Biochemist: The target is the bacterial phosphocarrier protein HPr: MAERSVQIVNKHGLHARPAAEVVKAASRFKADITICRDDLEVNGKSIMGVMMLAAEFGATITLRATGPDADDALEALTTLVASRFGEA

The starting binder is a nanobody: EVQLLESGGGEVQPGGSLRLSCAASGFTISDYEMSWYRQAPGKQREWVSTILRFGYTLYAESVKGRFTISRDNAKNTLYLQMSSLRAEDTAVYYCAKNVERYDRIRNITIVILYWGQGTLVTVKP

This is the structural model for those sequences.
């Protein structure tokens, strides 16, 4: 199991469009992906799950992955967050 | 010493195409995530695309389907193939080396970017 914590840095946070981008990227990997905020854990491949995090600008989320491509999955998701999902 | 040298910029009509190149030295590009960013006059730098170490590619929504990031590991060179160019694509385009780093103070992983000097792309109105 691999894990990384990252900070949300796009202005509007993890709303519907960034959540869809997370799910799209995560779904390309075989690993099981869990995203955590505070005490809430959600399936990283579920749009409804990711949106339930309500992660705003400045929030810290934890990306966890288990599977053969877990490190690659975390790299992709970390980069997507750091790129601000192509938003401001 | 890490150096990134962009080239291939120029003037193009709307709907046209350009290929940008970024020659890297001082490191092996396949060992790192590599990105393209752009900065239009008076605007903040904006992410365009990234190619990850294992080859997976990510694109900003504004360029999906029009731009393609790639690399040639034998030439240690990153590329951005741009097509269907629009006036809003006018910007200085920067190649960047992405380095993940653990921030022990905040207990988070951040991405630190090492920049080239940029190449100007102008899409005429």
């Amino acid at each position: 199991m691999a894990e990384r914590s990252v900070q949300i840095v796009n202005k509007h946070g993890l709303h519907a469009r960034p959540a869809a981008e997370v799910v799209k990227a995560a779904s390309r990997f075989k690993a099981d992906i869990t995203i955590c905020r505070d005490d809430l854990e959600v399936n990283g491949k579920s749009i409804m799950g990711v949106m339930m995090l309500a992660a705003e600008f400045g929030a810290t989320i934890t990306l966890r992955a288990t599977g053969p491509d877990a490190d690659d999955a975390l790299e992709a998701l970390t980069t997507l967050v750091a790129s601000r999902f192509g938003e401001a | 010493e890490v150096q990134l040298l962009e080239s291939g910029g120029g003037e193009v009509q709307p709907g046209g195409s350009l290929r940008l190149s970024c020659a890297a030295s001082g490191f092996t590009i396949s060992d790192y995530e590599m990105s393209w960013y752009r900065q239009a006059p008076g605007k903040q730098r904006e992410w365009v695309s990234t190619i990850l170490r294992f080859g997976y590619t990510l694109y900003a929504e504004s360029v999906k389907g029009r731009f393609t990031i790639s690399r040639d590991n034998a030439k240690n060179t990153l590329y951005l193939q741009m097509s269907s160019l629009r006036a809003e694509d006018t910007a200085v385009y920067y190649c960047a080396k992405n380095v993940e780093r653990y921030d022990r103070i905040r207990n988070i992983t951040i991405v630190i970017l090492y920049w080239g000097q940029g190449t100007l792309v102008t899409v005429k109105p």

Where do they meet?

Structural biologist: Mainly along the target helix running from D72 to S83. The structures and effects on binding all come from computation, with nothing measured in an assay. Binder E33, T50, L52 and L58 gather around target T79, while binder R53 and E100 form salt bridges with target E75 and R4, respectively. To one side, binder Y56 lies against target R28 and F29. To the other, CDR3 runs along the target strand at S5 to Q7.

Biochemist: Call the best design so far the template. What does T109N do to it?

Structural biologist: This CDR3 mutation is computed to be unfavorable. Asparagine keeps threonine's backbone hydrogen bond with target S5, adds another bond to that backbone and rests against target R4. Those contacts don't explain the loss, though the branched threonine may hold a strand shape better.

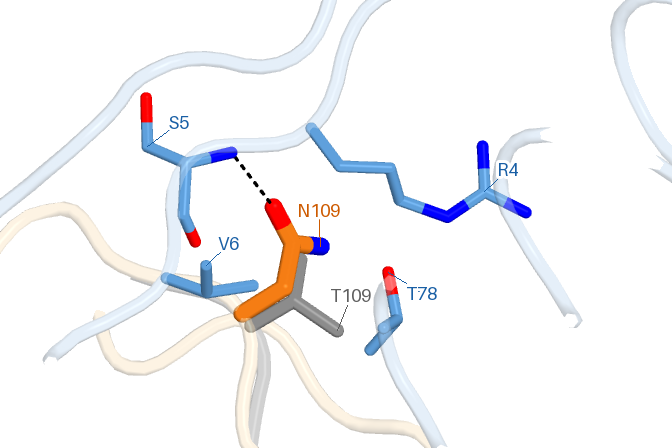
T109N beside target R4 and S5, with the old side chain gray, the new one orange and target residues blue. Each close-up shows one of several predicted models, with close polar atoms joined by dashes; the discussion ignores those that don't recur across predictions.

Biochemist: And E100Q, in the same loop?

Structural biologist: It is predicted to be beneficial, and the mutant becomes the template. The salt bridge with target R4 gives way to hydrogen bonds with R4, T79 and the E75 backbone, plus packing against E75 and T78. A neutral amide may fit more easily where target E75 and binder E33 already concentrate negative charge.

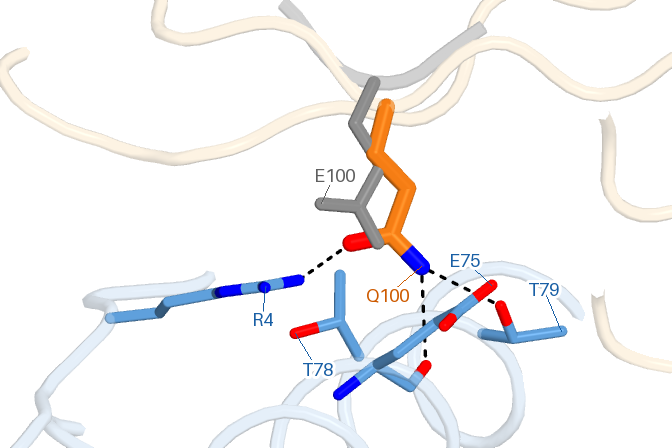
E100Q among target R4, E75, T78 and T79.

Biochemist: What about R53Y in CDR2?

Structural biologist: That is predicted to be strongly deleterious. Arginine pairs with target E75, whereas the tyrosine mutant cannot be placed reliably on the target. I infer that the positive charge helps anchor this loop.

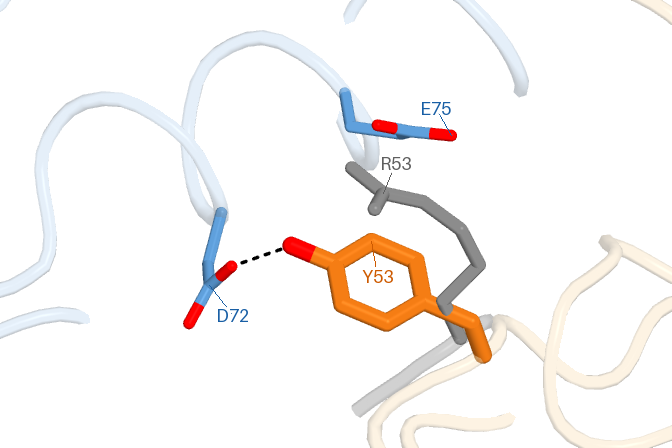
R53Y near target D72 and E75.

Biochemist: How does L113Y in CDR3 fare?

Structural biologist: It is computed to be favorable and is carried forward. Leucine has no consistent contact with the target, while tyrosine just grazes target A82 and S83. The longer side chain may cover the edge of the interface, although so faint a contact is a thin explanation.

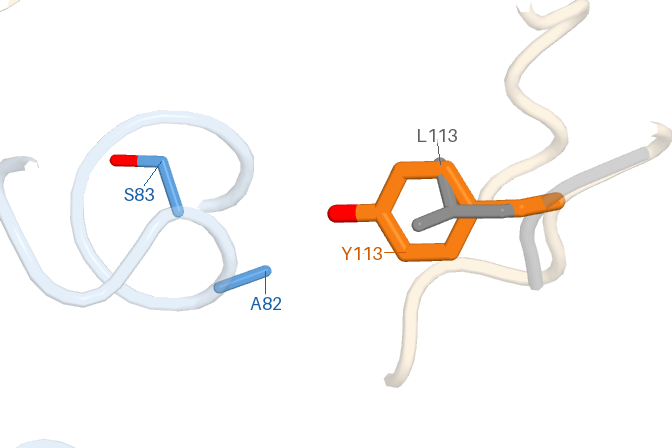
L113Y beside target A82 and S83.

Biochemist: Suppose CDR2 and CDR3 change together, in L52H+I108H+T109N?

Structural biologist: The combination is computed to be highly unfavorable, with no dependable binding arrangement. In the template, L52 rests on target E75, A76 and T79, and I108 on target S5 and V6. Polar histidines may suit those spots poorly, but T109N is unfavorable even alone, so the blame can't be divided.

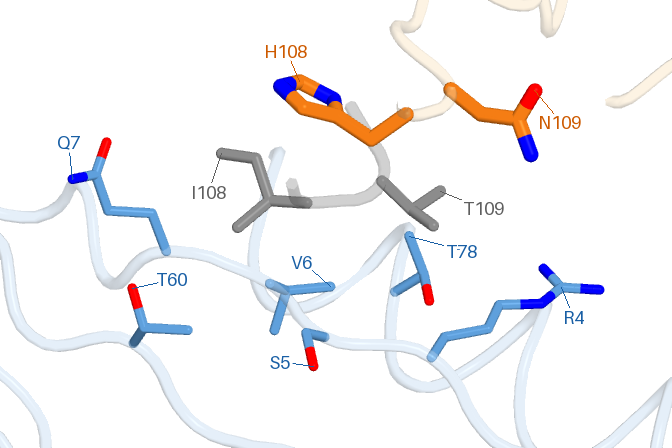
I108H+T109N laid onto the template's pose, near target R4, S5, V6 and Q7.

Biochemist: What happens with Y56R in CDR2?

Structural biologist: This one is predicted to be deleterious. Tyrosine lies against target R28 and F29. Arginine keeps the F29 contact and hydrogen bonds to the R28 backbone, but brings its positive charge close to that of R28. Repulsion probably outweighs the new bond. Binder K64 also loses its salt bridge with target E21, though binder E61 gains one with target K24.

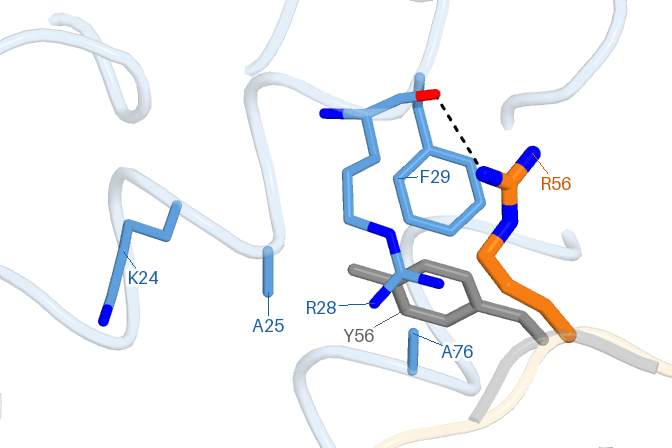
Y56R beside target R28 and F29.

Biochemist: And F54N+Y56F, both in CDR2?

Structural biologist: Together they are computed to be favorable, and both enter the template. F56 preserves the ring's packing against target R28 and F29, while N54 only brushes target F29 and D72, where F54 sits firmly. Binder E33 gains packing on target T79 as L52 loses it. A large ring seems dispensable at 54, but neither mutation can be credited separately.

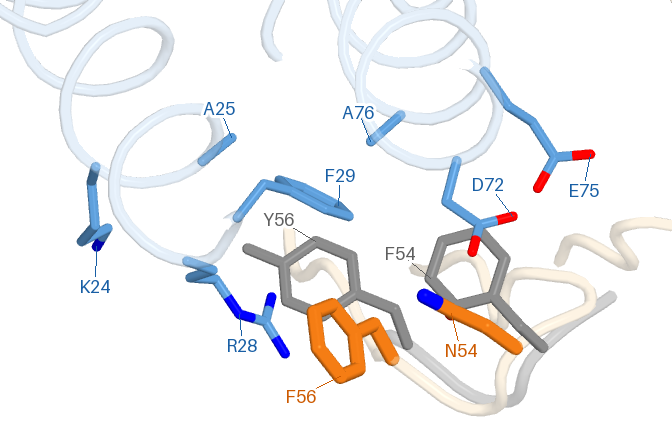
F54N+Y56F with target R28, F29 and D72.

Biochemist: What of F56Y+T57E+Q100D?

Structural biologist: It is predicted to be severely deleterious, and no trustworthy complex emerges. The template's F56 and T57 contact target R28, and Q100 bonds to target R4, E75 and T79. Aspartate may be too short to replace those bonds while adding charge near E75, but the CDR2 mutations could contribute too.

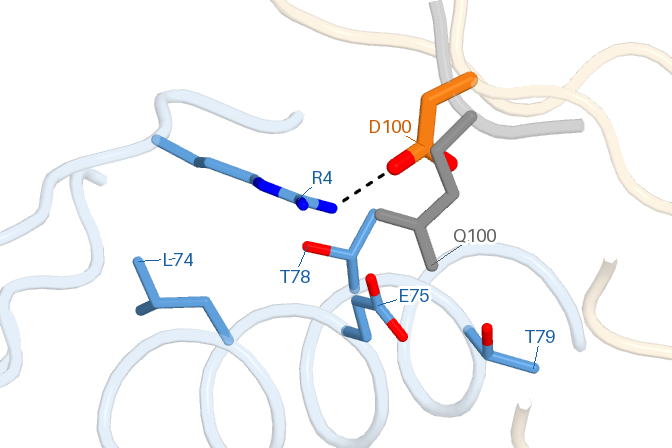
Q100D among target R4, E75, T78 and T79.

Biochemist: How about one mutation in each CDR, E33V+L52Y+Y113H?

Structural biologist: That mutant is computed to be very unfavorable. V33 loses glutamate's hydrogen bond to target T79, and H113 loses tyrosine's light contacts. Where L52 touches only target A76, Y52 also reaches F29, D72 and E75. The binder shifts, and its T50 leaves target T79, perhaps because the ring needs more room than the site offers.

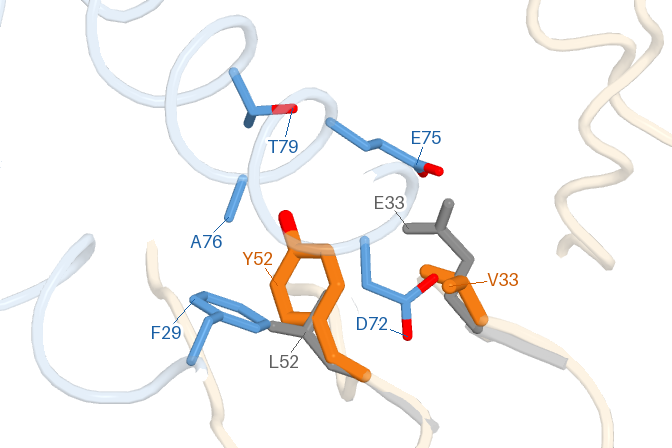
E33V+L52Y near target F29, D72, E75, A76 and T79, with the old binder laid onto the new pose.

Biochemist: And E33P+F56Y+Q100E?

Structural biologist: This set is predicted to be beneficial and becomes the template. P33 packs against target E75 without glutamate's like charge, giving up the hydrogen bond to T79. E100 trades glutamine's hydrogen bonds for the salt bridge with target R4, and Y56 stays against R28 and F29. Binder L52 and L58 both gain packing on the helix. Removing the acid at 33 may make one at 100 easier to accommodate, though no single mutant tests that.

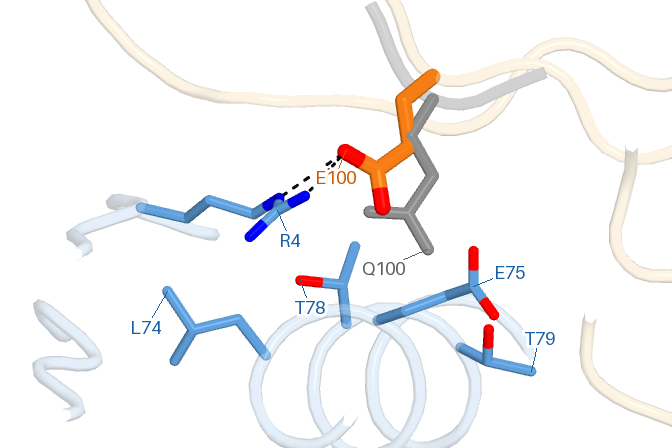
Q100E among target R4, E75, T78 and T79.

Biochemist: What does R106Y do in CDR3?

Structural biologist: It is predicted to be neutral, so the template stands. Arginine's hydrogen bond to target Q7 disappears and tyrosine finds no lasting partner, which suggests that this bond contributes little.

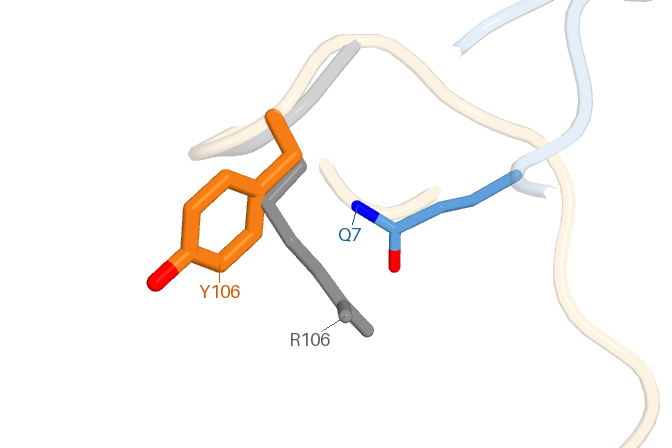
R106Y near target Q7.

Biochemist: What about P33L+T50M+R53D?

Structural biologist: The trio is computed to be strongly unfavorable, leaving the binder's placement uncertain. In the template, P33 and R53 meet target E75, and T50 meets target T79. Aspartate would face E75 with a like charge, a plausible cause, and the larger residues at 33 and 50 may crowd the helix.

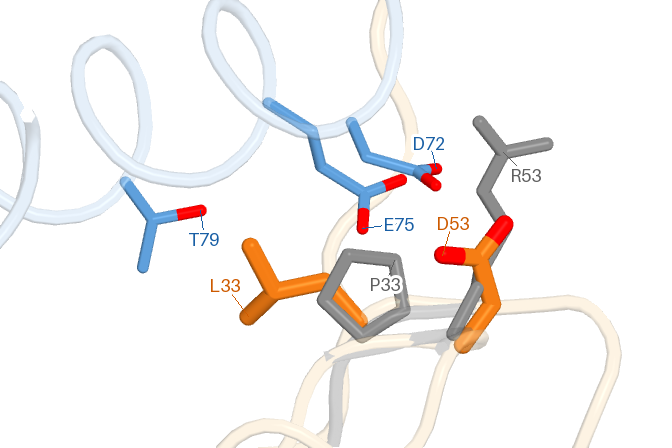
P33L+R53D laid onto the template's pose, near target D72, E75 and T79.

Biochemist: And R53K alone?

Structural biologist: Lysine is predicted to be neutral, and the template keeps arginine. The salt bridge, backbone hydrogen bond and packing with target E75 all survive, although binder L58 loses touch with target L80. Set beside R53Y, this suggests that the position needs a positive charge on a long side chain.

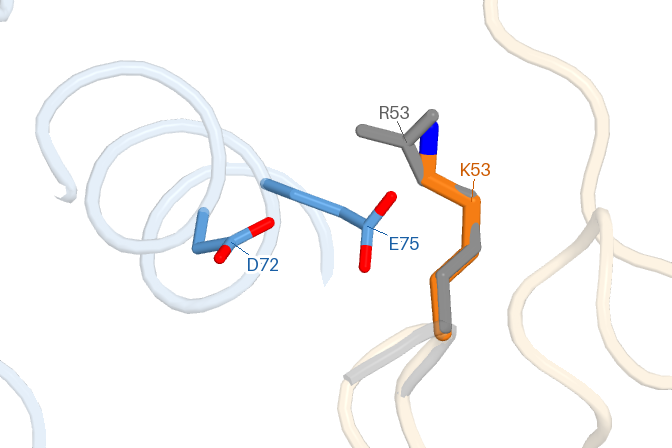
R53K near target D72 and E75.

Biochemist: How does T50Q+T109N come out?

Structural biologist: It is computed to be highly unfavorable. Q50 still rests on target T79, and N109 again adds contacts with target R4 and S5. However, binder W47 loses target L80, N54 loses D72, and R53 loses its backbone bond to E75. The longer glutamine may lift its neighbors off the helix, compounding the cost of T109N.

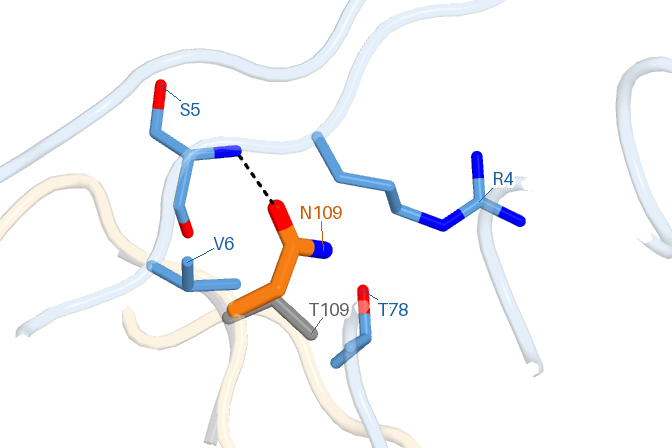
T109N beside target R4, S5 and V6.

Biochemist: What if glycines go into CDR2 and CDR3, with L52G+N98G?

Structural biologist: They are predicted to be deleterious. L52 covers target E75, A76 and T79, whereas glycine scarcely reaches E75. G98 loses asparagine's faint contact with T79, and binder L58 comes away from target T79 and L80. Lost packing and floppier loops could both contribute.

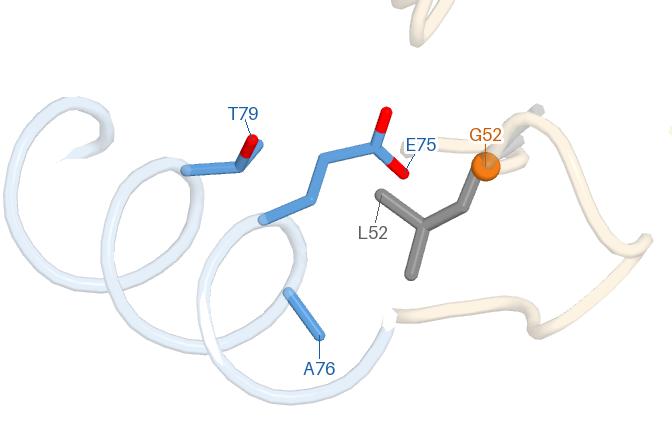
L52G beside target E75, A76 and T79.

Biochemist: And P33N+E100Q+Y113F?

Structural biologist: This mutant is predicted to be strongly deleterious. N33 hydrogen bonds to target E75 and T79, and Q100 recovers its earlier bonds in place of the salt bridge. Yet binder R53 loses its packing and backbone bond with E75, N54 leaves target D72, and F113 has no stable contact. The new bonds may come at CDR2's expense, and a mutation that helps one template need not help another.

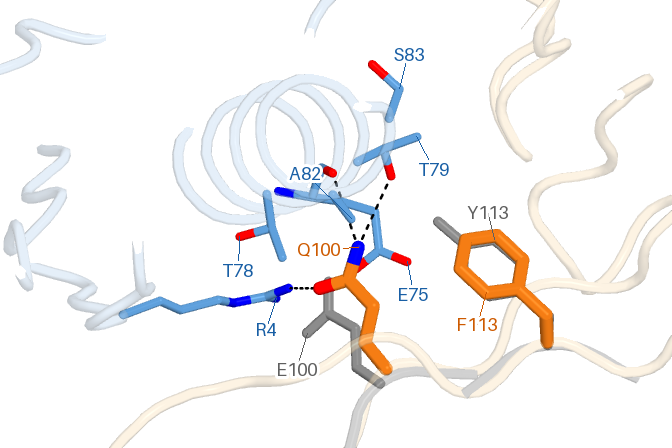
E100Q+Y113F with target R4, E75, T79, A82 and S83.

Biochemist: What is the result for L52T+L58F+Y113F?

Structural biologist: It is computed to be unfavorable. Of leucine's partners, T52 keeps only target A76. F58 trades target T79 and L80 for A25, R28 and A76, while F113 skims A82 alone. Binder W47 also loses L80, so I suspect that the new contacts fail to repay the thinner packing around T79 and L80.

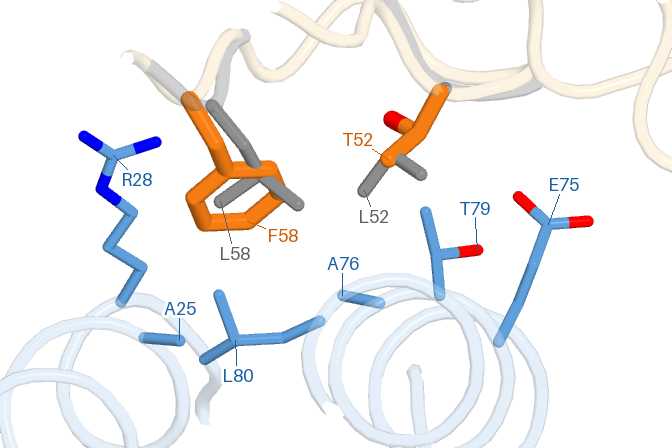
L52T+L58F with target A25, R28, A76, T79 and L80.

Biochemist: How about T57S in CDR2?

Structural biologist: Serine is predicted to be neutral and isn't adopted. Both residues bond to target R28 through their backbone, so threonine's extra methyl group probably matters little.

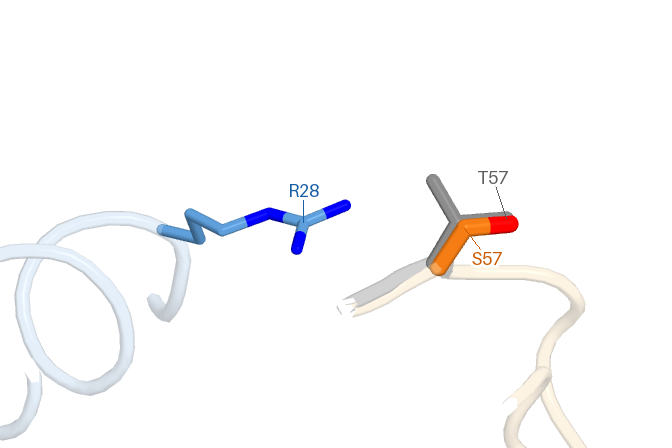
T57S beside target R28.

Biochemist: And L52T+V111P?

Structural biologist: The pair is computed to be very unfavorable. T52 again retains only target A76, while P111, like valine, sits on target A82. Binder W47, L58 and E100 lose packing with target F85, L80 and T78, respectively. Proline may distort CDR3 on top of the loss at 52, but the effects aren't separated.

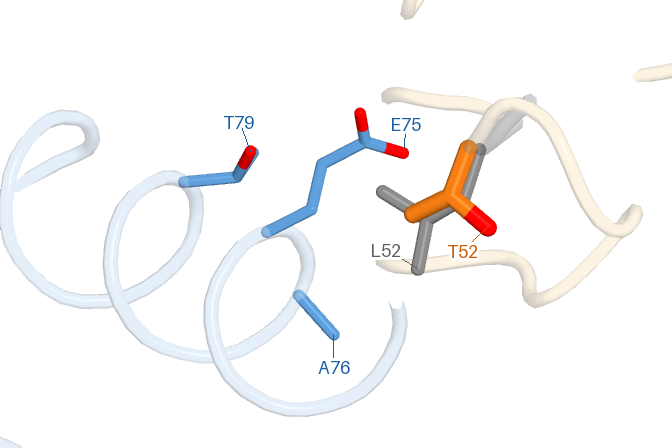
L52T beside target E75, A76 and T79.

Biochemist: Which design is best overall?

Structural biologist: The template produced by E33P+F56Y+Q100E. Positions 56 and 100 are back to their starting residues, so the net change is E33P+F54N+L113Y. This is computed to be strongly favorable against the start, with a confidently predicted interface.

Its sequence is: EVQLLESGGGEVQPGGSLRLSCAASGFTISDYPMSWYRQAPGKQREWVSTILRNGYTLYAESVKGRFTISRDNAKNTLYLQMSSLRAEDTAVYYCAKNVERYDRIRNITIVIYYWGQGTLVTVKP

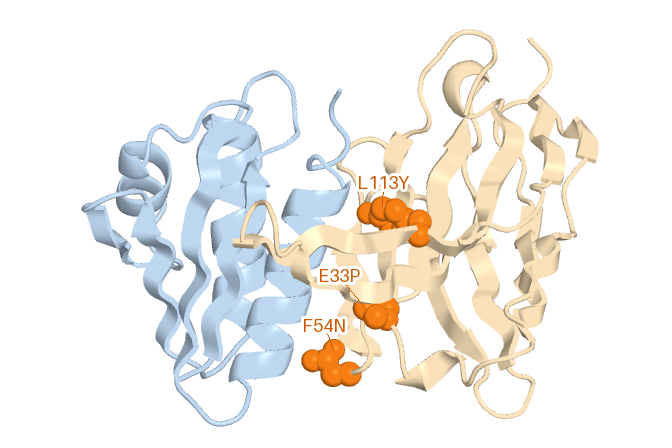
The whole final complex, with the target pale blue, the binder pale orange and side chains that differ from the start as orange spheres.

Biochemist: So what does this target want from a binder?

Structural biologist: The predictions favor close packing along the target helix from E75 to S83, supplied by binder T50, leucines at 52 and 58, V111 and framework W47. Facing target E75, they favor arginine or lysine at 53. They also prefer an aromatic ring at 56 against target R28 and F29, threonine at 109 pairing with the S5 backbone, and tyrosine at 113 on the rim. Position 100 seems to depend on its neighbors: glutamine is preferred alongside E33, while the best design combines P33 with a glutamate that pairs with target R4. Binder positions 57 and 106 tolerate the substitutions tried.

The things to avoid are losing the positive charge at 53, adding one at 56 and putting asparagine at 109. Mutants that enlarge T50 or replace L52 also fare poorly, though that evidence comes only from combinations. Extra hydrogen bonds alone do not ensure better predicted binding, especially when packing on the helix is lost.